Fitting an antibody to the methionines and lysines of HPr

Methionines offer a binder a flexible, oily surface, while lysines need water or a polar partner. This site, on an HPr family phosphocarrier protein from Eubacteriales, puts the two side by side, with acidic residues on a neighboring strand. An antibody Fv has to cover the oily part without stranding the charges around it.

Target sequence: MRQFSYKVNDKLGIHARPANALAKMAKKYECRIELKKGNEGVDMKKMMAMMKLNIHCGEAVQVVLEGADEDKAYSEVSEYFQNNI

Starting heavy (VH) and light (VL) chains: VH: DVQLQESGPSLVKPSQTLSLTCSVTGDSVTSQGWSWIRKFPGNRLEYMGYVSSSGSAKYNPSLKSRISITRDTSKNQYYLDLNSVTTEDTATYYCANDEFDYWGQGTLVTVSA VL: DIVLTQSPATLSVTPGNSVSLSCRASQSVEFVLHWYQQKSHESPRLLIKFADELESGIPSRFSGSGSGTDFTLSINSVETEDFGMYFCQQLFPSPDTFGGGTKLEIK

Predicted starting complex, target first:
């Protein structure tokens, strides 16, 4: 299992464009990838589920990755957060 | 593989509560969010609300506090309750997943005295 | 609430010809817009998601375009099986809303 926390810097939060990019990225991997806000977690492969978390600028989120390809997924997803979110 | 099936009464009297069940097969009701949509006579569609994978619900403000969407994870079902119905609530009711790629066949509910 | 205005209300076409259906939003919905087909006595069928992504199993003669407030569903070389109602849905911002529909019928 891999995981990281991240404080959102994008002034629009996790809006439609980054949610779409994350969903397409997550679908490349077989592992489970979960995006969490507080106690609410959603499947990162589901764009609308992520948008319905309503994550705003300055909020902290957690990403949890678990499965055979979790290390590759962790590297790509964490890099996307650092560079785009 | 995912299939949704609505069930419940086809006739409800005004002022009563309309209660519908959506049975989910091919996936767990906890794996994603699940929605209710209705289609009025005249082809107008209305999104009613959803229940999330964690069990929390969110509703269209147009239905105010008349609506409740709940689920039963042991039966793999989720539910619609619409209180204080009027003839204006006559519609075909659909269940669908939160990505809207799977829909039930729909069930017509008539509200009539 | 976001109002989605679909035009035309009815579109008559000879099979083999191409058509475009319009959906206009009262304010920006970015690209978070879906297109559905609904035939008589059937549930809605998702055709296009997020403005331009073709749903799996949908024929490639269907395509979507647009962003912000103006969206188009195109059907290249209409088949007899394509006749029915077409709806757009915006999924952001809340609450979700649907357009009034375009009826595609044989000329």
């Amino acid at each position: 299992m891999r995981q990281f926390s991240y404080k959102v810097n994008d002034k629009l939060g996790i809006h439609a464009r980054p949610a779409n990019a994350l969903a397409k990225m997550a679908k490349k991997y077989e592992c489970r990838i979960e995006l969490k806000k507080g106690n609410e977690g959603v499947d990162m492969k589901k764009m609308m589920a992520m948008m319905k978390l309503n994550i705003h600028c300055g909020e902290a989120v957690q990403v949890v990755l678990e499965g055979a390809d979790e290390d590759k997924a962790y590297s790509e997803v964490s890099e996307y957060f650092q560079n785009n979110i | 593989d995912v299939q949704l099936q609505e069930s419940g009464p086809s006739l409800v009297k005004p002022s009563q509560t309309l209660s519908l069940t959506c049975s989910v097969t091919g996936d767990s009701v906890t794996s994603q969010g699940w929605s209710w949509i209705r289609k009025f006579p005249g082809n107008r569609l209305e999104y009613m609300g959803y229940v999330s994978s964690s069990g929390s619900a969110k509703y269209n403000p147009s239905l105010k506090s008349r609506i409740s969407i709940t689920r039963d994870t042991s039966k793999n079902q989720y539910y619609l309750d619409l209180n204080s119905v009027t003839t204006e609530d006559t519609a075909t009711y659909y269940c669908a997943n939160d990505e809207f790629d799977y829909w039930g066949q729909g069930t017509l509910v008539t509200v009539s005295a | 609430d976001i109002v989605l205005t679909q035009s035309p209300a009815t579109l008559s076409v000879t099979p083999g010809n191409s058509v475009s259906l319009s959906c206009r939003a009262s304010q920006s919905v970015e690209f978070v817009l879906h297109w559905y087909q609904q035939k008589s006595h059937e549930s809605p069928r998702l055709l296009i998601k997020f403005a331009d992504e073709l749903e799996s199993g949908i024929p490639s003669r269907f395509s979507g375009s647009g962003s912000g407030t103006d969206f188009t569903l195109s059907i290249n070389s209409v088949e007899t099986e394509d006749f029915g109602m077409y709806f757009c849905q915006q999924l952001f911002p809340s609450p979700d809303t649907f357009g009034g529909g375009t009826k595609l019928e044989i000329k």

All structures and outcomes here come from computation, and none from experiment. Residues are numbered sequentially along each chain. Each step mutates the parent, meaning the best design so far.

1. Heavy E99Q changes a CDR-H3 glutamate that rests against target Lys46 and Met48 and hydrogen bonds to the Met48 backbone. The variant is predicted to bind far worse, and the parent stays. No reliable pose emerges, so the new contacts are unknown. Glutamine keeps the shape but drops the charge, which suggests that a carboxylate matters beside this lysine and backbone.

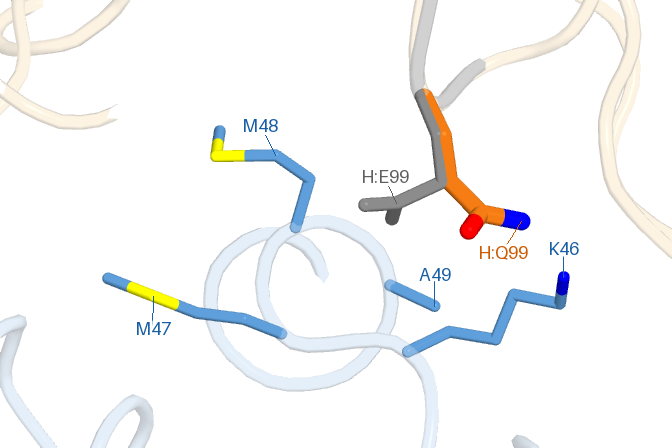
Heavy E99Q laid onto the parent's pose near target Lys46, Met47, Met48 and Ala49, with the old side chain gray, the new one orange and target residues blue. Throughout, dashed lines are the polar contacts of just the one model drawn; the text goes by what most predictions agree on, which may be fewer bonds.

2. Light F31Y adds a hydroxyl to a CDR-L1 ring that lies across target Ala16, Arg17, Asn20 and Met47. The result is inferior by the score and is dropped. Tyrosine hydrogen bonds to the Ala16 backbone and keeps the first three contacts, but leaves Met47, while heavy Gln32 loses target Lys46. The new bond apparently cannot pay for the lost packing.

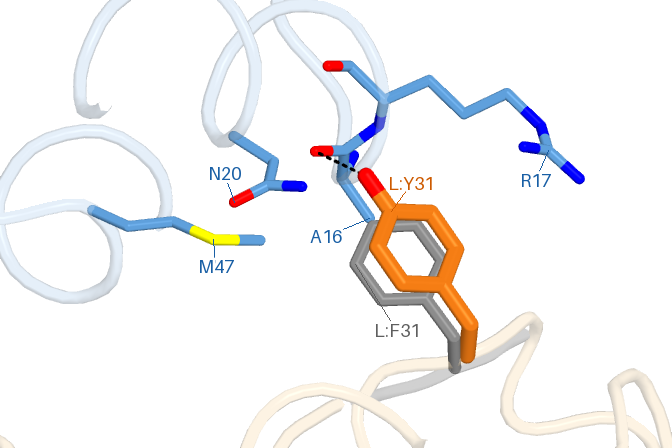
Light F31Y with target Ala16, Arg17, Asn20 and Met47.

3. Light F50G removes a CDR-L2 side chain that covers target Met47 and Met48. We expect a weaker binder from this, so the parent stands. The variant has no dependable pose. Glycine probably leaves a gap over the methionines, and it may also loosen the loop.

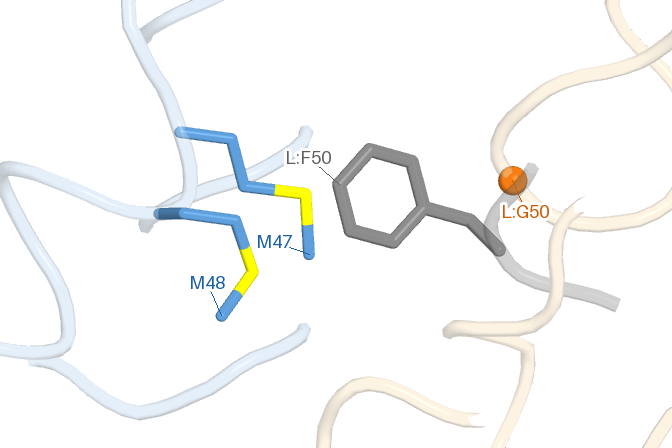
Light F50G with target Met47 and Met48.

4. Heavy S53K replaces a CDR-H2 serine that only grazes target Gly41. By the model, this design is far less likely to bind, and it is discarded. It cannot be placed on the target with confidence. There may be too little room for a long, charged side chain against this strand.

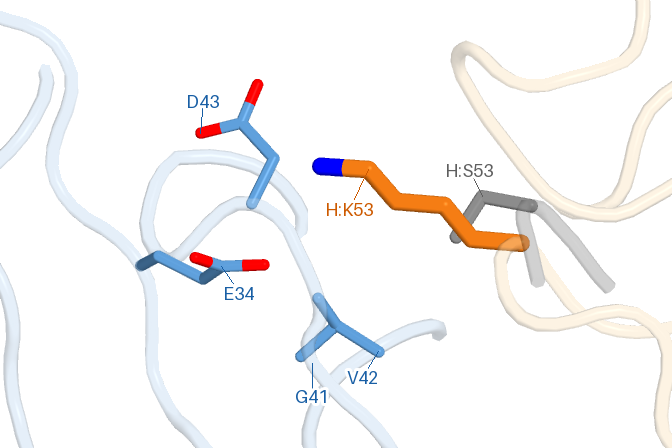
Heavy S53K with target Glu34, Gly41, Val42 and Asp43.

5. Heavy Y50H swaps the CDR-H2 tyrosine that leans on target Lys52 for a smaller ring. Predicted binding is about the same, and the tyrosine stays. Histidine hardly reaches Lys52. Heavy Ser53 and Glu99 gain hydrogen bonds to the backbone of target Gly41 and Ala49, respectively, while heavy Gln32 loses target Lys46 and heavy Ser54 loses its bond to target Glu40. The changes seem to cancel.

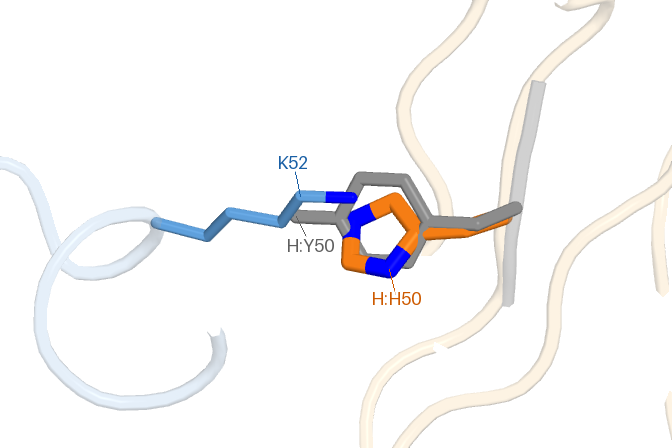
Heavy Y50H with target Lys52.

6. Light F50K returns to the phenylalanine over target Met47 and Met48. This variant is expected to be a stronger binder and becomes the parent. Lysine gives up Met48 but still packs on Met47, and it adds a hydrogen bond to target Asn20. Light Lys49 also no longer sits close to the like charge of target Lys27. Unlike glycine, lysine has a hydrocarbon stem and a polar tip, which probably suit this border between oily and polar surface.

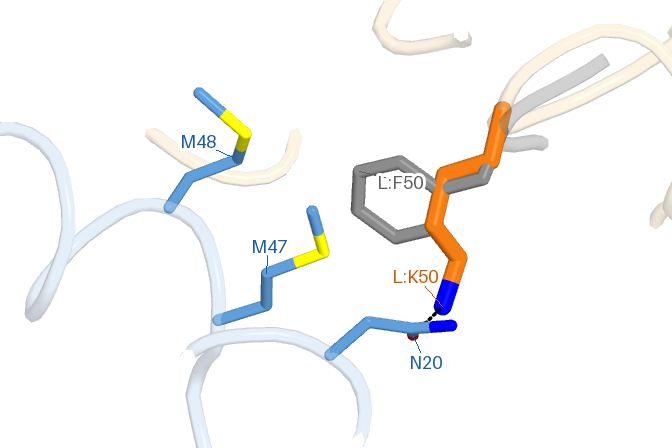
Light F50K with target Asn20, Met47 and Met48.

7. Light S94H alters a CDR-L3 serine with no lasting hold on the target. The mutation is superior by the score and is carried forward alongside light Lys50. Histidine makes no stable contact either, so the contacts do not explain the gain. An effect on the loop's shape is one possibility.

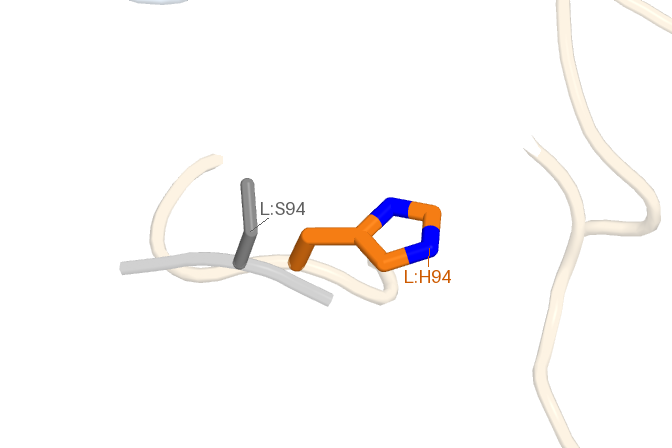
Light S94H, with no target residue close enough to draw.

8. Light F31L puts a branched side chain in place of the ring spanning target Ala16, Arg17, Asn20 and Met47. The model makes binding less likely, and phenylalanine is retained. Leucine only brushes Ala16, Asn20 and Met47, although neighboring light Glu30 now packs on Ala16 and hydrogen bonds to its backbone and to target His15. Being hydrophobic seems insufficient here without the breadth of a ring.

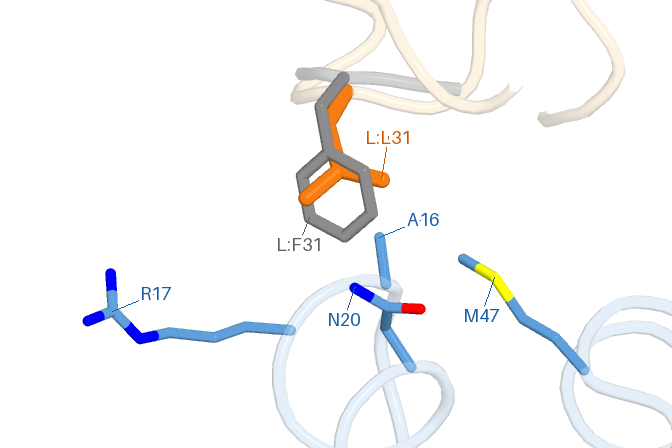
Light F31L with target Ala16, Arg17, Asn20 and Met47.

9. Heavy S31V changes a CDR-H1 serine in marginal contact with target Asp43. It is predicted to bind worse and is not kept. Valine touches Asp43 just as lightly, so the contacts offer no clear reason. A nonpolar group may be less comfortable than a hydroxyl at this edge.

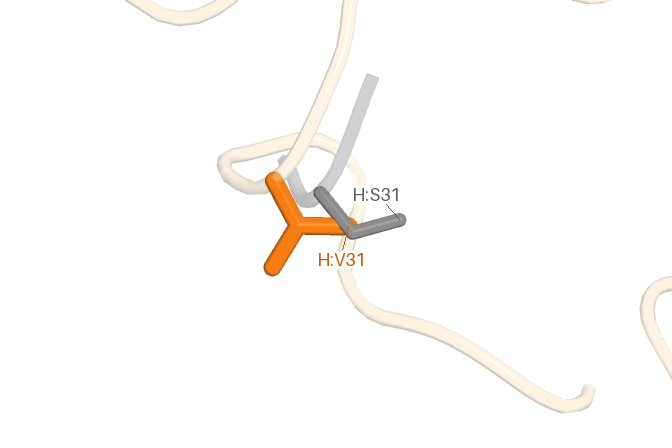
Heavy S31V, with no target residue close enough to draw.

10. Light F31H sets an imidazole where phenylalanine meets target Ala16, Arg17, Asn20 and Met47. A weaker binder is expected, leaving the parent in place. Histidine packs only on Ala16, and light Glu30 picks up the same contacts as in step 8. Tyrosine, leucine and histidine all lose firm contact with Met47, suggesting that this spot needs a broad, wholly nonpolar ring that reaches it.

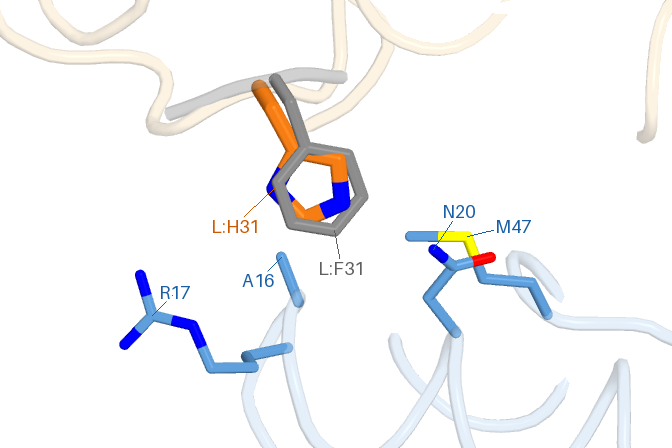
Light F31H with target Ala16, Arg17, Asn20 and Met47.

11. Light P93G replaces a CDR-L3 proline that makes no consistent target contact. By the score the two designs are about level, so proline remains. Glycine makes no steady contact either. Light Val32 shifts from target Met48 to Met47, and light Phe92 loses its packing on target Met51. A more flexible loop may rearrange its neighbors without net benefit.

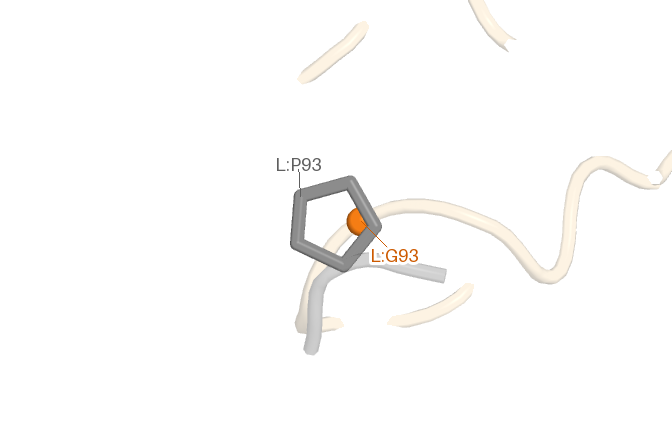
Light P93G, with no target residue close enough to draw.

12. Heavy S53D introduces an acid at the serine that, in this parent, skims target Gly41 and Val42. The prediction is for far worse binding, and the mutation is rejected. Aspartate hydrogen bonds to the backbone of target Asp43, and light Glu30 gains contacts with target His15 and Ala16. However, heavy Glu99 loses both its packing and its backbone bond at target Met48, which may be the costly part. With both lysine and aspartate faring so badly, position 53 seems to need something small and neutral.

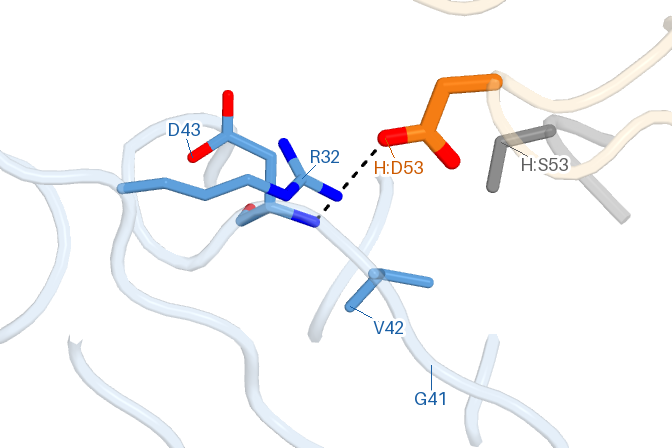
Heavy S53D with target Arg32, Gly41, Val42 and Asp43.

13. Heavy S54E lengthens the next CDR-H2 serine, now only in slight contact with target Glu40. The variant is about as likely to bind, by the model, and the parent is unchanged. Glutamate packs on Glu40 but brings its charge close to target Glu34. Repulsion plausibly offsets the added contact.

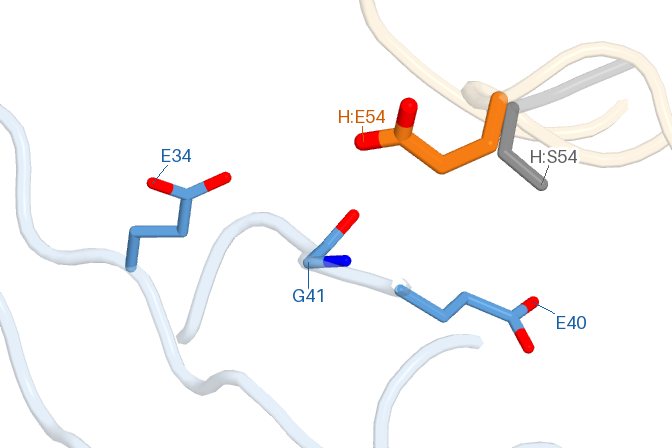
Heavy S54E with target Glu34, Glu40 and Gly41.

14. Light F92A trims the CDR-L3 ring that sits on target Met51. This design is inferior by the score and is set aside. Alanine scarcely touches Met51. The likely cost is the lost cover over the methionine, whose pliable side chain fits well against an aromatic face.

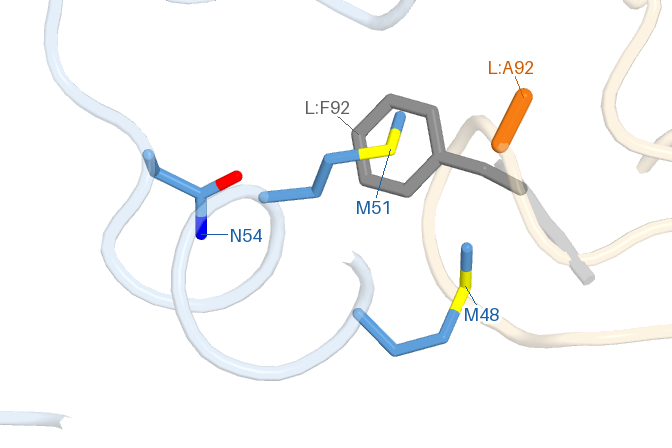
Light F92A with target Met48, Met51 and Asn54.

15. Light D96V removes the charge from a CDR-L3 position with no persistent target contact. The variant is predicted to bind better and becomes the parent. Valine makes no steady contact itself, but heavy Glu99 gains a hydrogen bond to the target Met47 backbone. Light Glu30 now packs on target Ala16 and light Phe92 on target Lys52, while light Val32 loses target Met48. The benefit is probably indirect, perhaps from the loops settling differently without the charge.

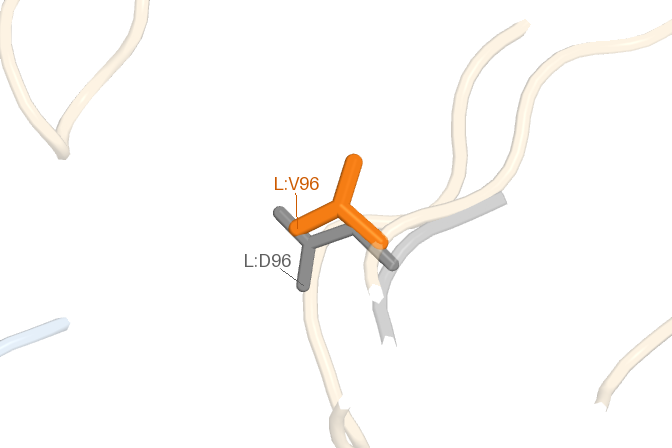
Light D96V, with no target residue close enough to draw.

The best design overall carries light F50K, S94H and D96V, with the heavy chain unchanged. It is expected to be a far stronger binder than the start, and its interface is modelled with confidence.

Final sequences: VH: DVQLQESGPSLVKPSQTLSLTCSVTGDSVTSQGWSWIRKFPGNRLEYMGYVSSSGSAKYNPSLKSRISITRDTSKNQYYLDLNSVTTEDTATYYCANDEFDYWGQGTLVTVSA VL: DIVLTQSPATLSVTPGNSVSLSCRASQSVEFVLHWYQQKSHESPRLLIKKADELESGIPSRFSGSGSGTDFTLSINSVETEDFGMYFCQQLFPHPVTFGGGTKLEIK

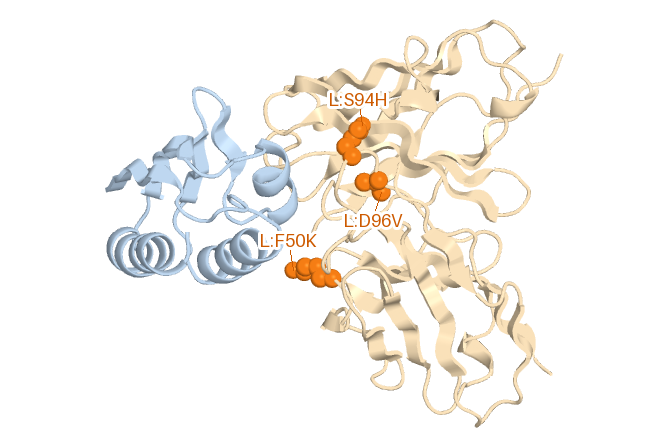
The final complex, with the target pale blue, the binder pale orange and the side chains that differ from the start as orange spheres.

For this target, the predictions favor nonpolar cover over the methionines, with polar partners placed around it. Light Phe31 spans target Ala16 to Met47, and light Phe92 covers target Met48, Met51 and Lys52. Heavy 99 favors glutamate, which lies against target Lys46 and bonds to the backbone of Met47 and Met48. Light 50 favors lysine, touching target Met47 while bonding to Asn20. Salt bridges from heavy Asp98 to target Lys52 and from light Glu53 to target Lys24 also appear in the model, as does light Leu91 on target Met48, though none of these is tested by mutation.

Away from direct contact, the predictions prefer histidine at light 94 and valine at light 96. They argue against neutralizing heavy Glu99, replacing light Phe31, stripping the side chain at light 50 or 92, putting valine at heavy 31, or placing a larger, charged residue at heavy 53. A new hydrogen bond appears to be a poor trade when it costs the binder its hold on the methionines.